Scientist: This site on the N-terminal domain of a Papilio NSUN5/RCM1 protein is crowded with lysines and arginines, with a few hydrophobic side chains among them. How should a helical minibinder divide its surface between charge and packing?

The target sequence: MFEHSIKVPRHYKIAANILKKVSTEGGSVKTLLYDNKLRHFRTNVLFALITETIKHAAHIDKIFDSCSLLKNESRLDPWLAKILTAELLFGKKTLPGKSKPEKTILSYKEQFEKYTDDHEDDLKSKDQ

The starting binder: NEEVEKIMEEIKSIYYPLEERLRDIIYKLDDEGNYEAADLVDKLDDKLFEIFLEIMKEVEKQQ

A model of the two together, with the target as the first chain:
């Protein structure tokens, strides 16, 4: 049987690594993208992914707690989970869904949407 | 330098479609249950990425 794989699209993998570094060590997303050799690899896509995730970090944290996602999915990298969840809920609203981490996040989509619907008041920045 | 930028853009125009095709092959092999081959292609994709970044760094130094 094949074990969990992180064969995610490369931009998700890189975005997760940068998110982790900013979150744990501090620093600037721009600096990590443009002062690094990564500056030639999809930097606008990476910047959008990371900043969308940071923008919704508190919301994503609450969703993960409501589903016990990180406890139930102990083999899933938490920063990758956040990147994929932000893309699914706030970004493109879809994932290619071919890799194991993507399939895992997709399997929680209805629970994520139910939490968001049940806590609409916490997100009323655009309800008017 | 315009010549350096043109070379870098040409390298990107080869690398990005190639990486996309490798990723598609990885998923097809996984879907067929050939996990060992899928893992080898994923390793190739990782090495290709690292070499791509090294190439871009060396080409960029000419500025």
């Amino acid at each position: 049987m094949f074990e969990h794989s992180i064969k995610v699209p490369r931009h998700y993998k890189i975005a997760a690594n940068i998110l982790k570094k900013v979150s744990t060590e501090g620093g600037s997303v721009k600096t990590l993208l443009y002062d690094n050799k990564l500056r030639h690899f999809r930097t606008n896509v990476l910047f959008a992914l990371i900043t969308e995730t940071i923008k919704h970090a508190a919301h994503i944290d609450k969703i993960f707690d409501s589903c016990s996602l990180l406890k139930n999915e102990s083999r899933l990298d938490p920063w990758l989970a956040k990147i994929l969840t932000a893309e699914l809920l706030f970004g493109k609203k879809t994932l290619p869904g071919k890799s194991k981490p993507e399939k895992t996040i997709l399997s929680y989509k209805e629970q994520f949407e139910k939490y968001t619907d049940d806590h609409e008041d916490d997100l009323k920045s655009k309800d008017q | 330098n315009e010549e350096v930028e043109k070379i870098m853009e040409e390298i990107k125009s080869i690398y990005y479609p190639l990486e996309e095709r490798l990723r598609d092959i990885i998923y097809k092999l996984d879907d067929e249950g050939n996990y060992e081959a899928a893992d080898l292609v994923d390793k190739l994709d990782d090495k290709l990425f690292e070499i791509f970044l090294e190439i871009m760094k060396e080409v960029e130094k000419q500025q």

Colleague: Each mutation to the binder tests that balance. Every structure here, and every gain, loss or neutral effect, is a computational estimate, not a measurement.

Scientist: The first candidate changes tyrosine 15 to tryptophan, tyrosine 27 to serine, aspartate 39 to glutamine and methionine 56 to glutamine. The originals' target partners include, respectively, Phe41, the Lys7 backbone, the Lys7 charge and His40.

Colleague: The set is predicted to destabilize the complex severely. No reliable pose emerges, and no single mutation can be blamed.

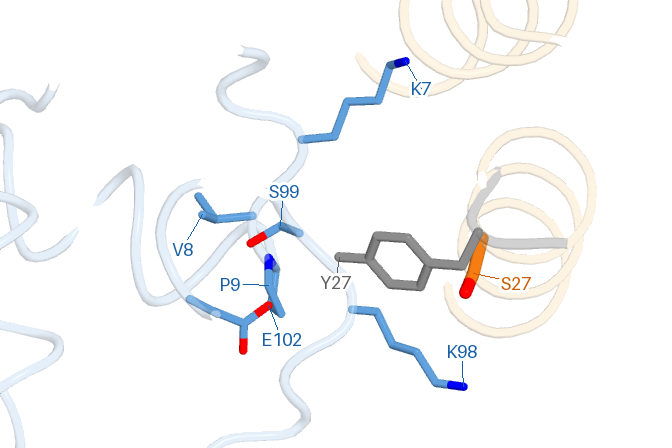
Tyrosine 27 to serine, overlaid on the earlier pose, with the old side chain gray, the new orange, and target residues including Lys7 and Lys98 blue. The close-ups each come from a single predicted structure, whose polar contacts are dashed; the text goes by what most predictions agree on, which may be fewer bonds.

Scientist: What about methionine 56 to tyrosine alone? Met56 rests against the target's His40.

Colleague: That is predicted to destabilize it greatly. Tyrosine still meets His40, but the target's Lys7 trades salt bridges with binder Asp30 and Asp39 for one with Asp46. Perhaps the rigid ring shifts the binder.

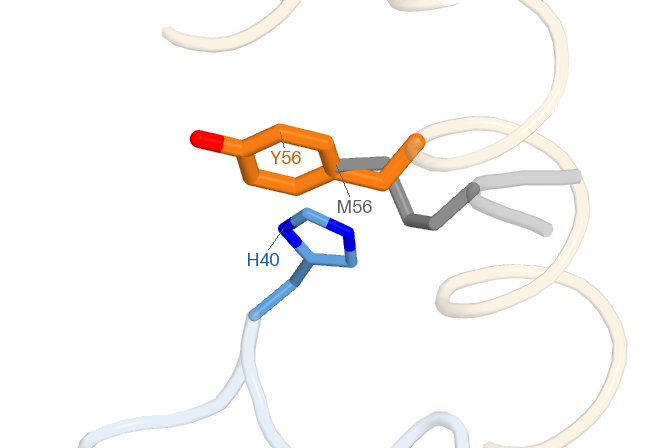
Methionine 56 to tyrosine, beside target His40.

Scientist: Next come glutamate 19 to phenylalanine, tyrosine 27 to phenylalanine, aspartate 39 to asparagine and phenylalanine 49 to valine. On the target, Glu19 grazes Arg10, Tyr27 and Asp39 hold Lys7, and Phe49 covers Arg10, Ile14, Leu38 and Phe41.

Colleague: A large destabilization is predicted, with no dependable pose. Lost charge and reduced packing are both plausible causes.

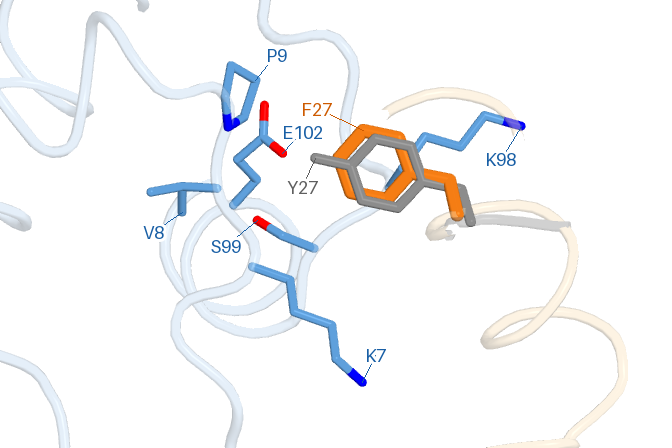
Tyrosine 27 to phenylalanine, overlaid on the earlier pose near target Lys7, Lys98 and Ser99.

Scientist: And tyrosine 16 to phenylalanine with arginine 23 to aspartate? Tyr16 hydrogen-bonds to the target backbone at His40 and Arg42, while Arg23 sits near its Arg10.

Colleague: This pair is predicted to stabilize the complex and becomes the incumbent. Phe16 keeps the packing on target Phe41 and Arg42, and Asp23 only brushes Pro9 and Arg10. Relief of charge repulsion may help, though neither mutation is isolated.

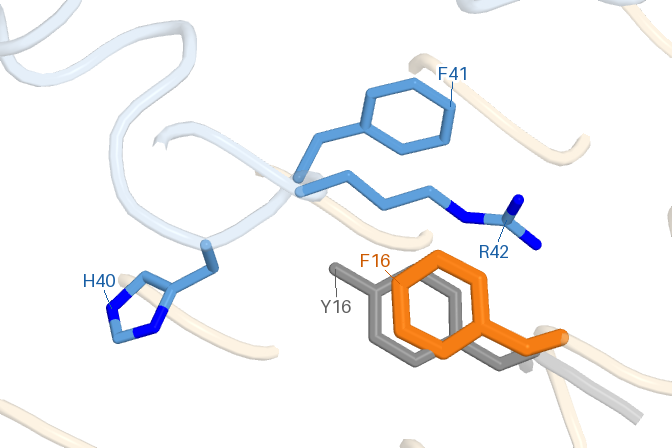
Tyrosine 16 to phenylalanine, beside target His40, Phe41 and Arg42.

Scientist: Suppose we change phenylalanine 16 to glutamate and phenylalanine 49 to glutamate. Both rings lie against the target's Phe41.

Colleague: Together they are predicted to destabilize the complex sharply, leaving the pose uncertain. Either substitution could be responsible.

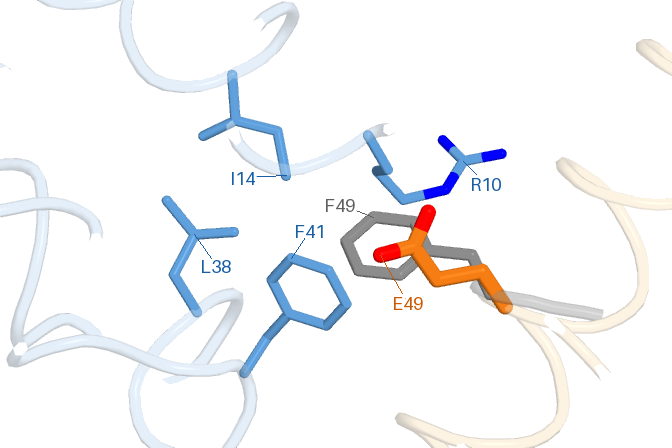
Phenylalanine 49 to glutamate, overlaid on the earlier pose near target Arg10, Ile14, Leu38 and Phe41.

Scientist: Then take phenylalanine 49 to glutamate alone, where the ring touches target Arg10, Ile14 and Phe41.

Colleague: By itself it is predicted to destabilize the complex severely, again without a trustworthy pose. Despite the nearby arginine, this patch probably needs hydrophobic cover, and burying a carboxylate is costly.

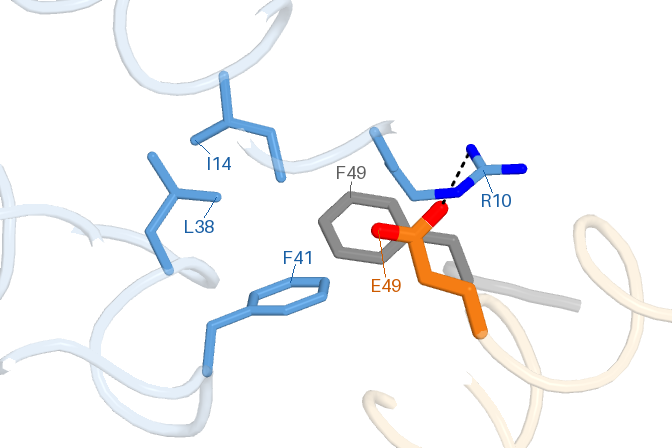
Phenylalanine 49 to glutamate, with target Arg10, Ile14, Leu38 and Phe41.

Scientist: Now isoleucine 26 to glutamine, aspartate 30 to asparagine, leucine 53 to serine and glutamate 60 to lysine. The originals meet target Lys7, Lys100, Lys37 and Arg39, respectively.

Colleague: The prediction is heavy destabilization and no settled pose. Removing two salt bridges and two hydrophobic side chains at once may be too much.

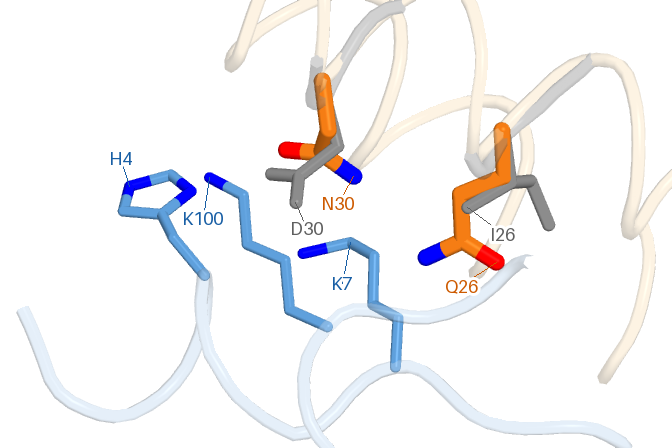
Aspartate 30 to asparagine and isoleucine 26 to glutamine, overlaid on the earlier pose near target His4, Lys7 and Lys100.

Scientist: What does tyrosine 27 to phenylalanine do alone? Tyr27 lies against target Lys7, Val8, Pro9, Lys98 and Ser99, hydrogen-bonding to the Val8 backbone.

Colleague: It is predicted to stabilize the complex, giving a new incumbent. The packing survives without the hydrogen bond, which perhaps never repaid the cost of stripping water from the hydroxyl.

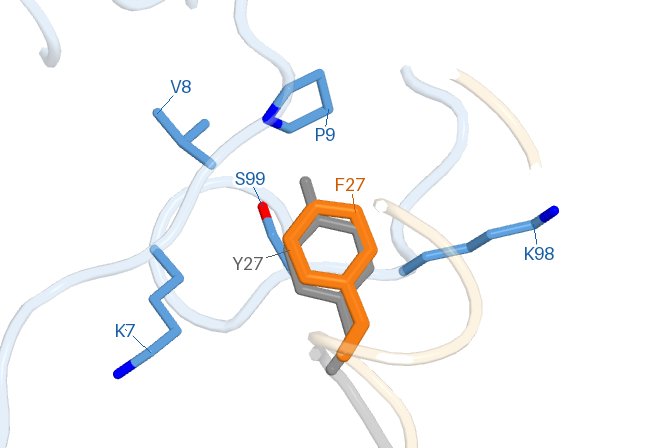
Tyrosine 27 to phenylalanine, among target Lys7, Val8, Pro9, Lys98 and Ser99.

Scientist: How about lysine 57 to leucine? Lys57 has no lasting target contact.

Colleague: Predicted stability is essentially unchanged, so the incumbent stays. Leucine reaches the target's Lys37, but that contact apparently adds little.

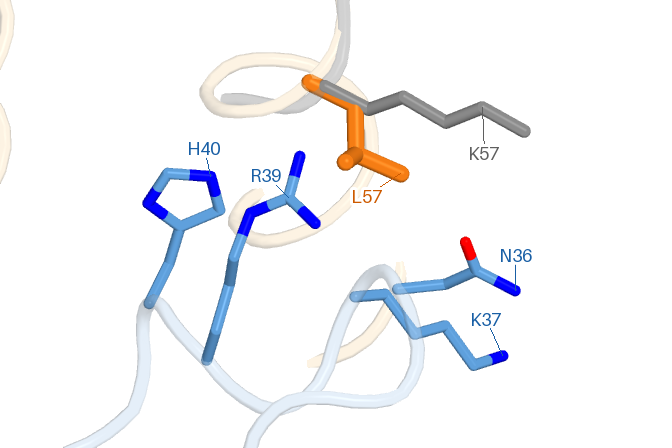
Lysine 57 to leucine, near target Asn36, Lys37, Arg39 and His40.

Scientist: Consider glutamate 20 to aspartate, aspartate 30 to glutamate, tyrosine 35 to aspartate and aspartate 45 to serine. On the target, the three original acids pair with Arg42, Lys100 and Arg10, respectively, and Tyr35 touches Phe2 and His4.

Colleague: The combination is predicted to stabilize the complex and takes over as incumbent. Asp20 keeps Arg42, Glu30 switches to Lys7, Asp35 loses steady contact, and Ser45 hydrogen-bonds to Arg10. The binder's Glu19 also gains a salt bridge to Arg10. Better charge pairing may explain it, but the credit belongs to the group.

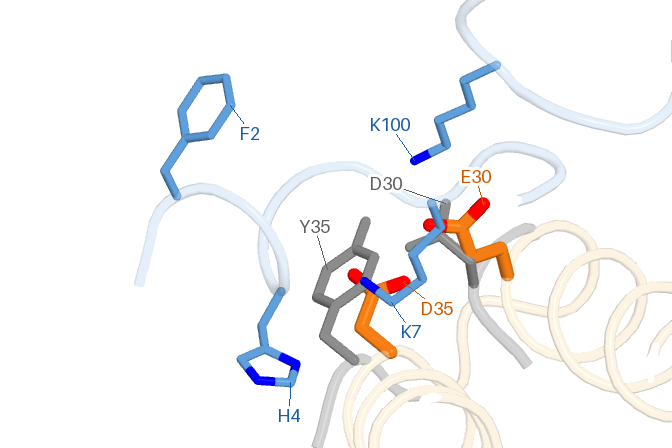
Aspartate 30 to glutamate and tyrosine 35 to aspartate, near target Phe2, His4, Lys7 and Lys100.

Scientist: Then lysine 12 to alanine, glutamate 30 to aspartate, alanine 38 to tyrosine and aspartate 46 to asparagine? Lys12 touches target His40, Glu30 and Ala38 touch Lys7, and Asp46 pairs with Arg10.

Colleague: These are predicted to destabilize the complex greatly, with no credible pose. Crowding at Lys7 or weaker pairing with Arg10 could contribute.

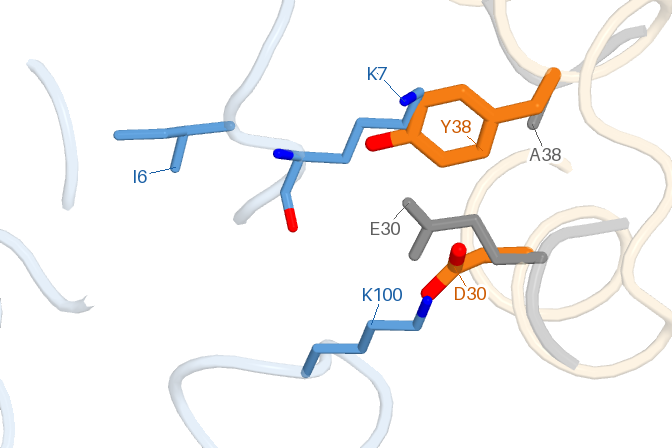
Glutamate 30 to aspartate and alanine 38 to tyrosine, overlaid on the earlier pose near target Ile6, Lys7 and Lys100.

Scientist: What of lysine 12 to leucine with glutamate 30 to histidine, at those same contacts with target His40 and Lys7?

Colleague: Strong destabilization is predicted, and the pose is unresolved. Histidine cannot replace the salt bridge, though the leucine may also matter.

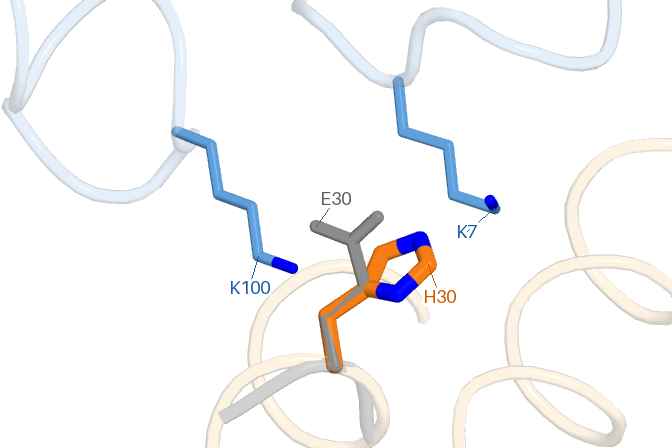
Glutamate 30 to histidine, overlaid on the earlier pose near target Lys7 and Lys100.

Scientist: Take phenylalanine 27 to isoleucine and aspartate 39 to asparagine. Phe27 spans the target loops bearing Lys7 and Lys98, and Asp39 pairs with Lys7.

Colleague: They are predicted to destabilize the complex by a wide margin. Ile27 retains only Lys98 and Ser99, and Asn39 offers Lys7 a hydrogen bond instead of a salt bridge. Both plausibly loosen the hold on the Lys7 loop.

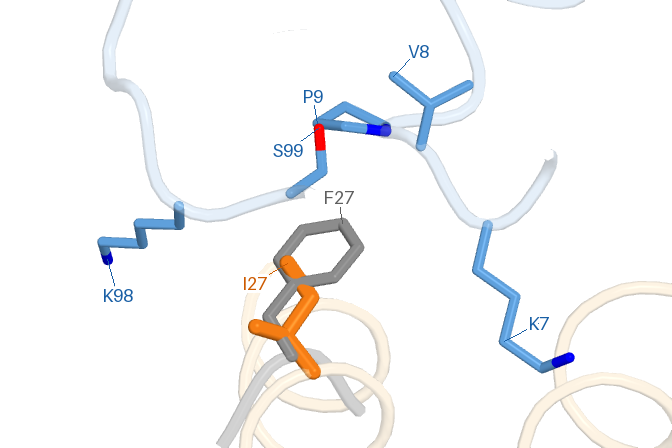
Phenylalanine 27 to isoleucine, among target Lys7, Val8, Pro9, Lys98 and Ser99.

Scientist: And phenylalanine 16 to glutamine with glutamate 30 to phenylalanine? Phe16 contacts target Phe41 and Arg42, while Glu30 pairs with Lys7.

Colleague: This candidate is predicted to destabilize the complex. Gln16 hardly reaches its partners, Phe30 meets Lys7 without a charge, and the binder's Glu19 and Asp20 lose their bridges to Arg42. The lost pairings are a likely cost.

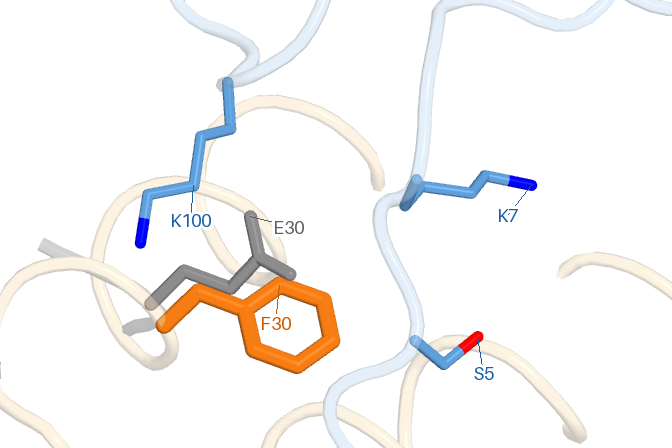
Glutamate 30 to phenylalanine, near target Ser5, Lys7 and Lys100.

Scientist: What about aspartate 23 to leucine? Asp23 only skims target Pro9 and Arg10.

Colleague: Destabilization is predicted, although leucine settles against Pro9. The contacts don't explain it, but negative charge near Arg10 may help even without a salt bridge.

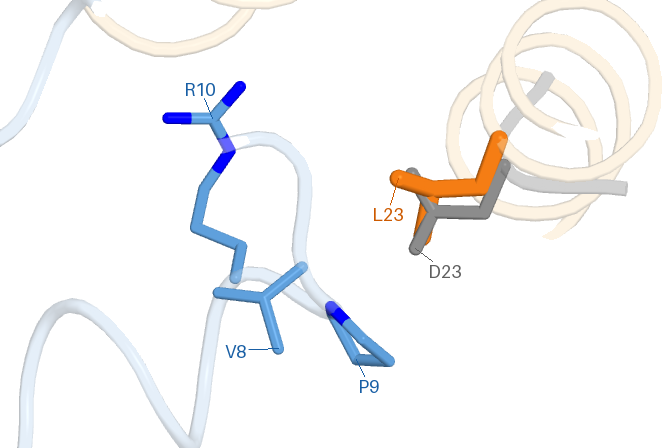
Aspartate 23 to leucine, beside target Val8, Pro9 and Arg10.

Scientist: And phenylalanine 16 to glutamate alone? Phe16 leans on target Phe41 and Arg42, with a backbone hydrogen bond to Arg42.

Colleague: It is predicted to leave stability about level, and the incumbent stands. Glu16 loses Phe41 but keeps both Arg42 contacts, so favorable charge may offset the missing ring.

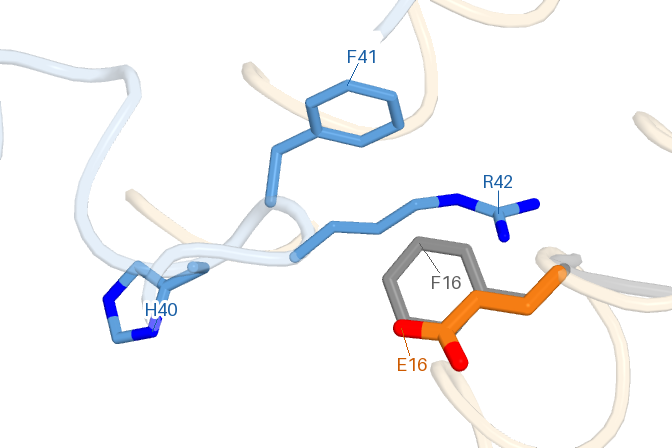
Phenylalanine 16 to glutamate, beside target His40, Phe41 and Arg42.

Scientist: Which design comes out best overall?

Colleague: The incumbent carrying Phe16, Asp20, Asp23, Phe27, Glu30, Asp35 and Ser45. It is predicted to form a far more stable complex than the start, with a confidently modelled interface.

Its sequence: NEEVEKIMEEIKSIYFPLEDRLDDIIFKLEDEGNDEAADLVDKLSDKLFEIFLEIMKEVEKQQ

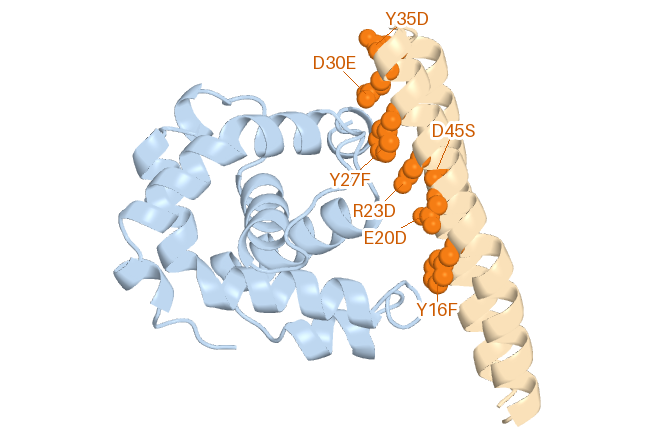
The final complex, with the target pale blue, the binder pale orange and side chains differing from the start as orange spheres.

Scientist: So what does this target want?

Colleague: The predictions favor two aromatic anchors on the binder: Phe49 over target Arg10, Ile14 and Phe41, and Phe27 across the Lys7 and Lys98 loops. Around them they favor acids, with Glu30 and Asp39 at target Lys7, Glu19 and Asp46 at Arg10, Asp20 at Arg42 and Glu60 at Arg39, though evidence for these comes from contacts and grouped mutations. Binder position 23 prefers aspartate to leucine, 56 prefers methionine to tyrosine, and 16 accepts phenylalanine or glutamate. They argue against a charge at 49, a hydroxyl on the ring at 27, and trading acids for hydrophobic side chains along this basic surface.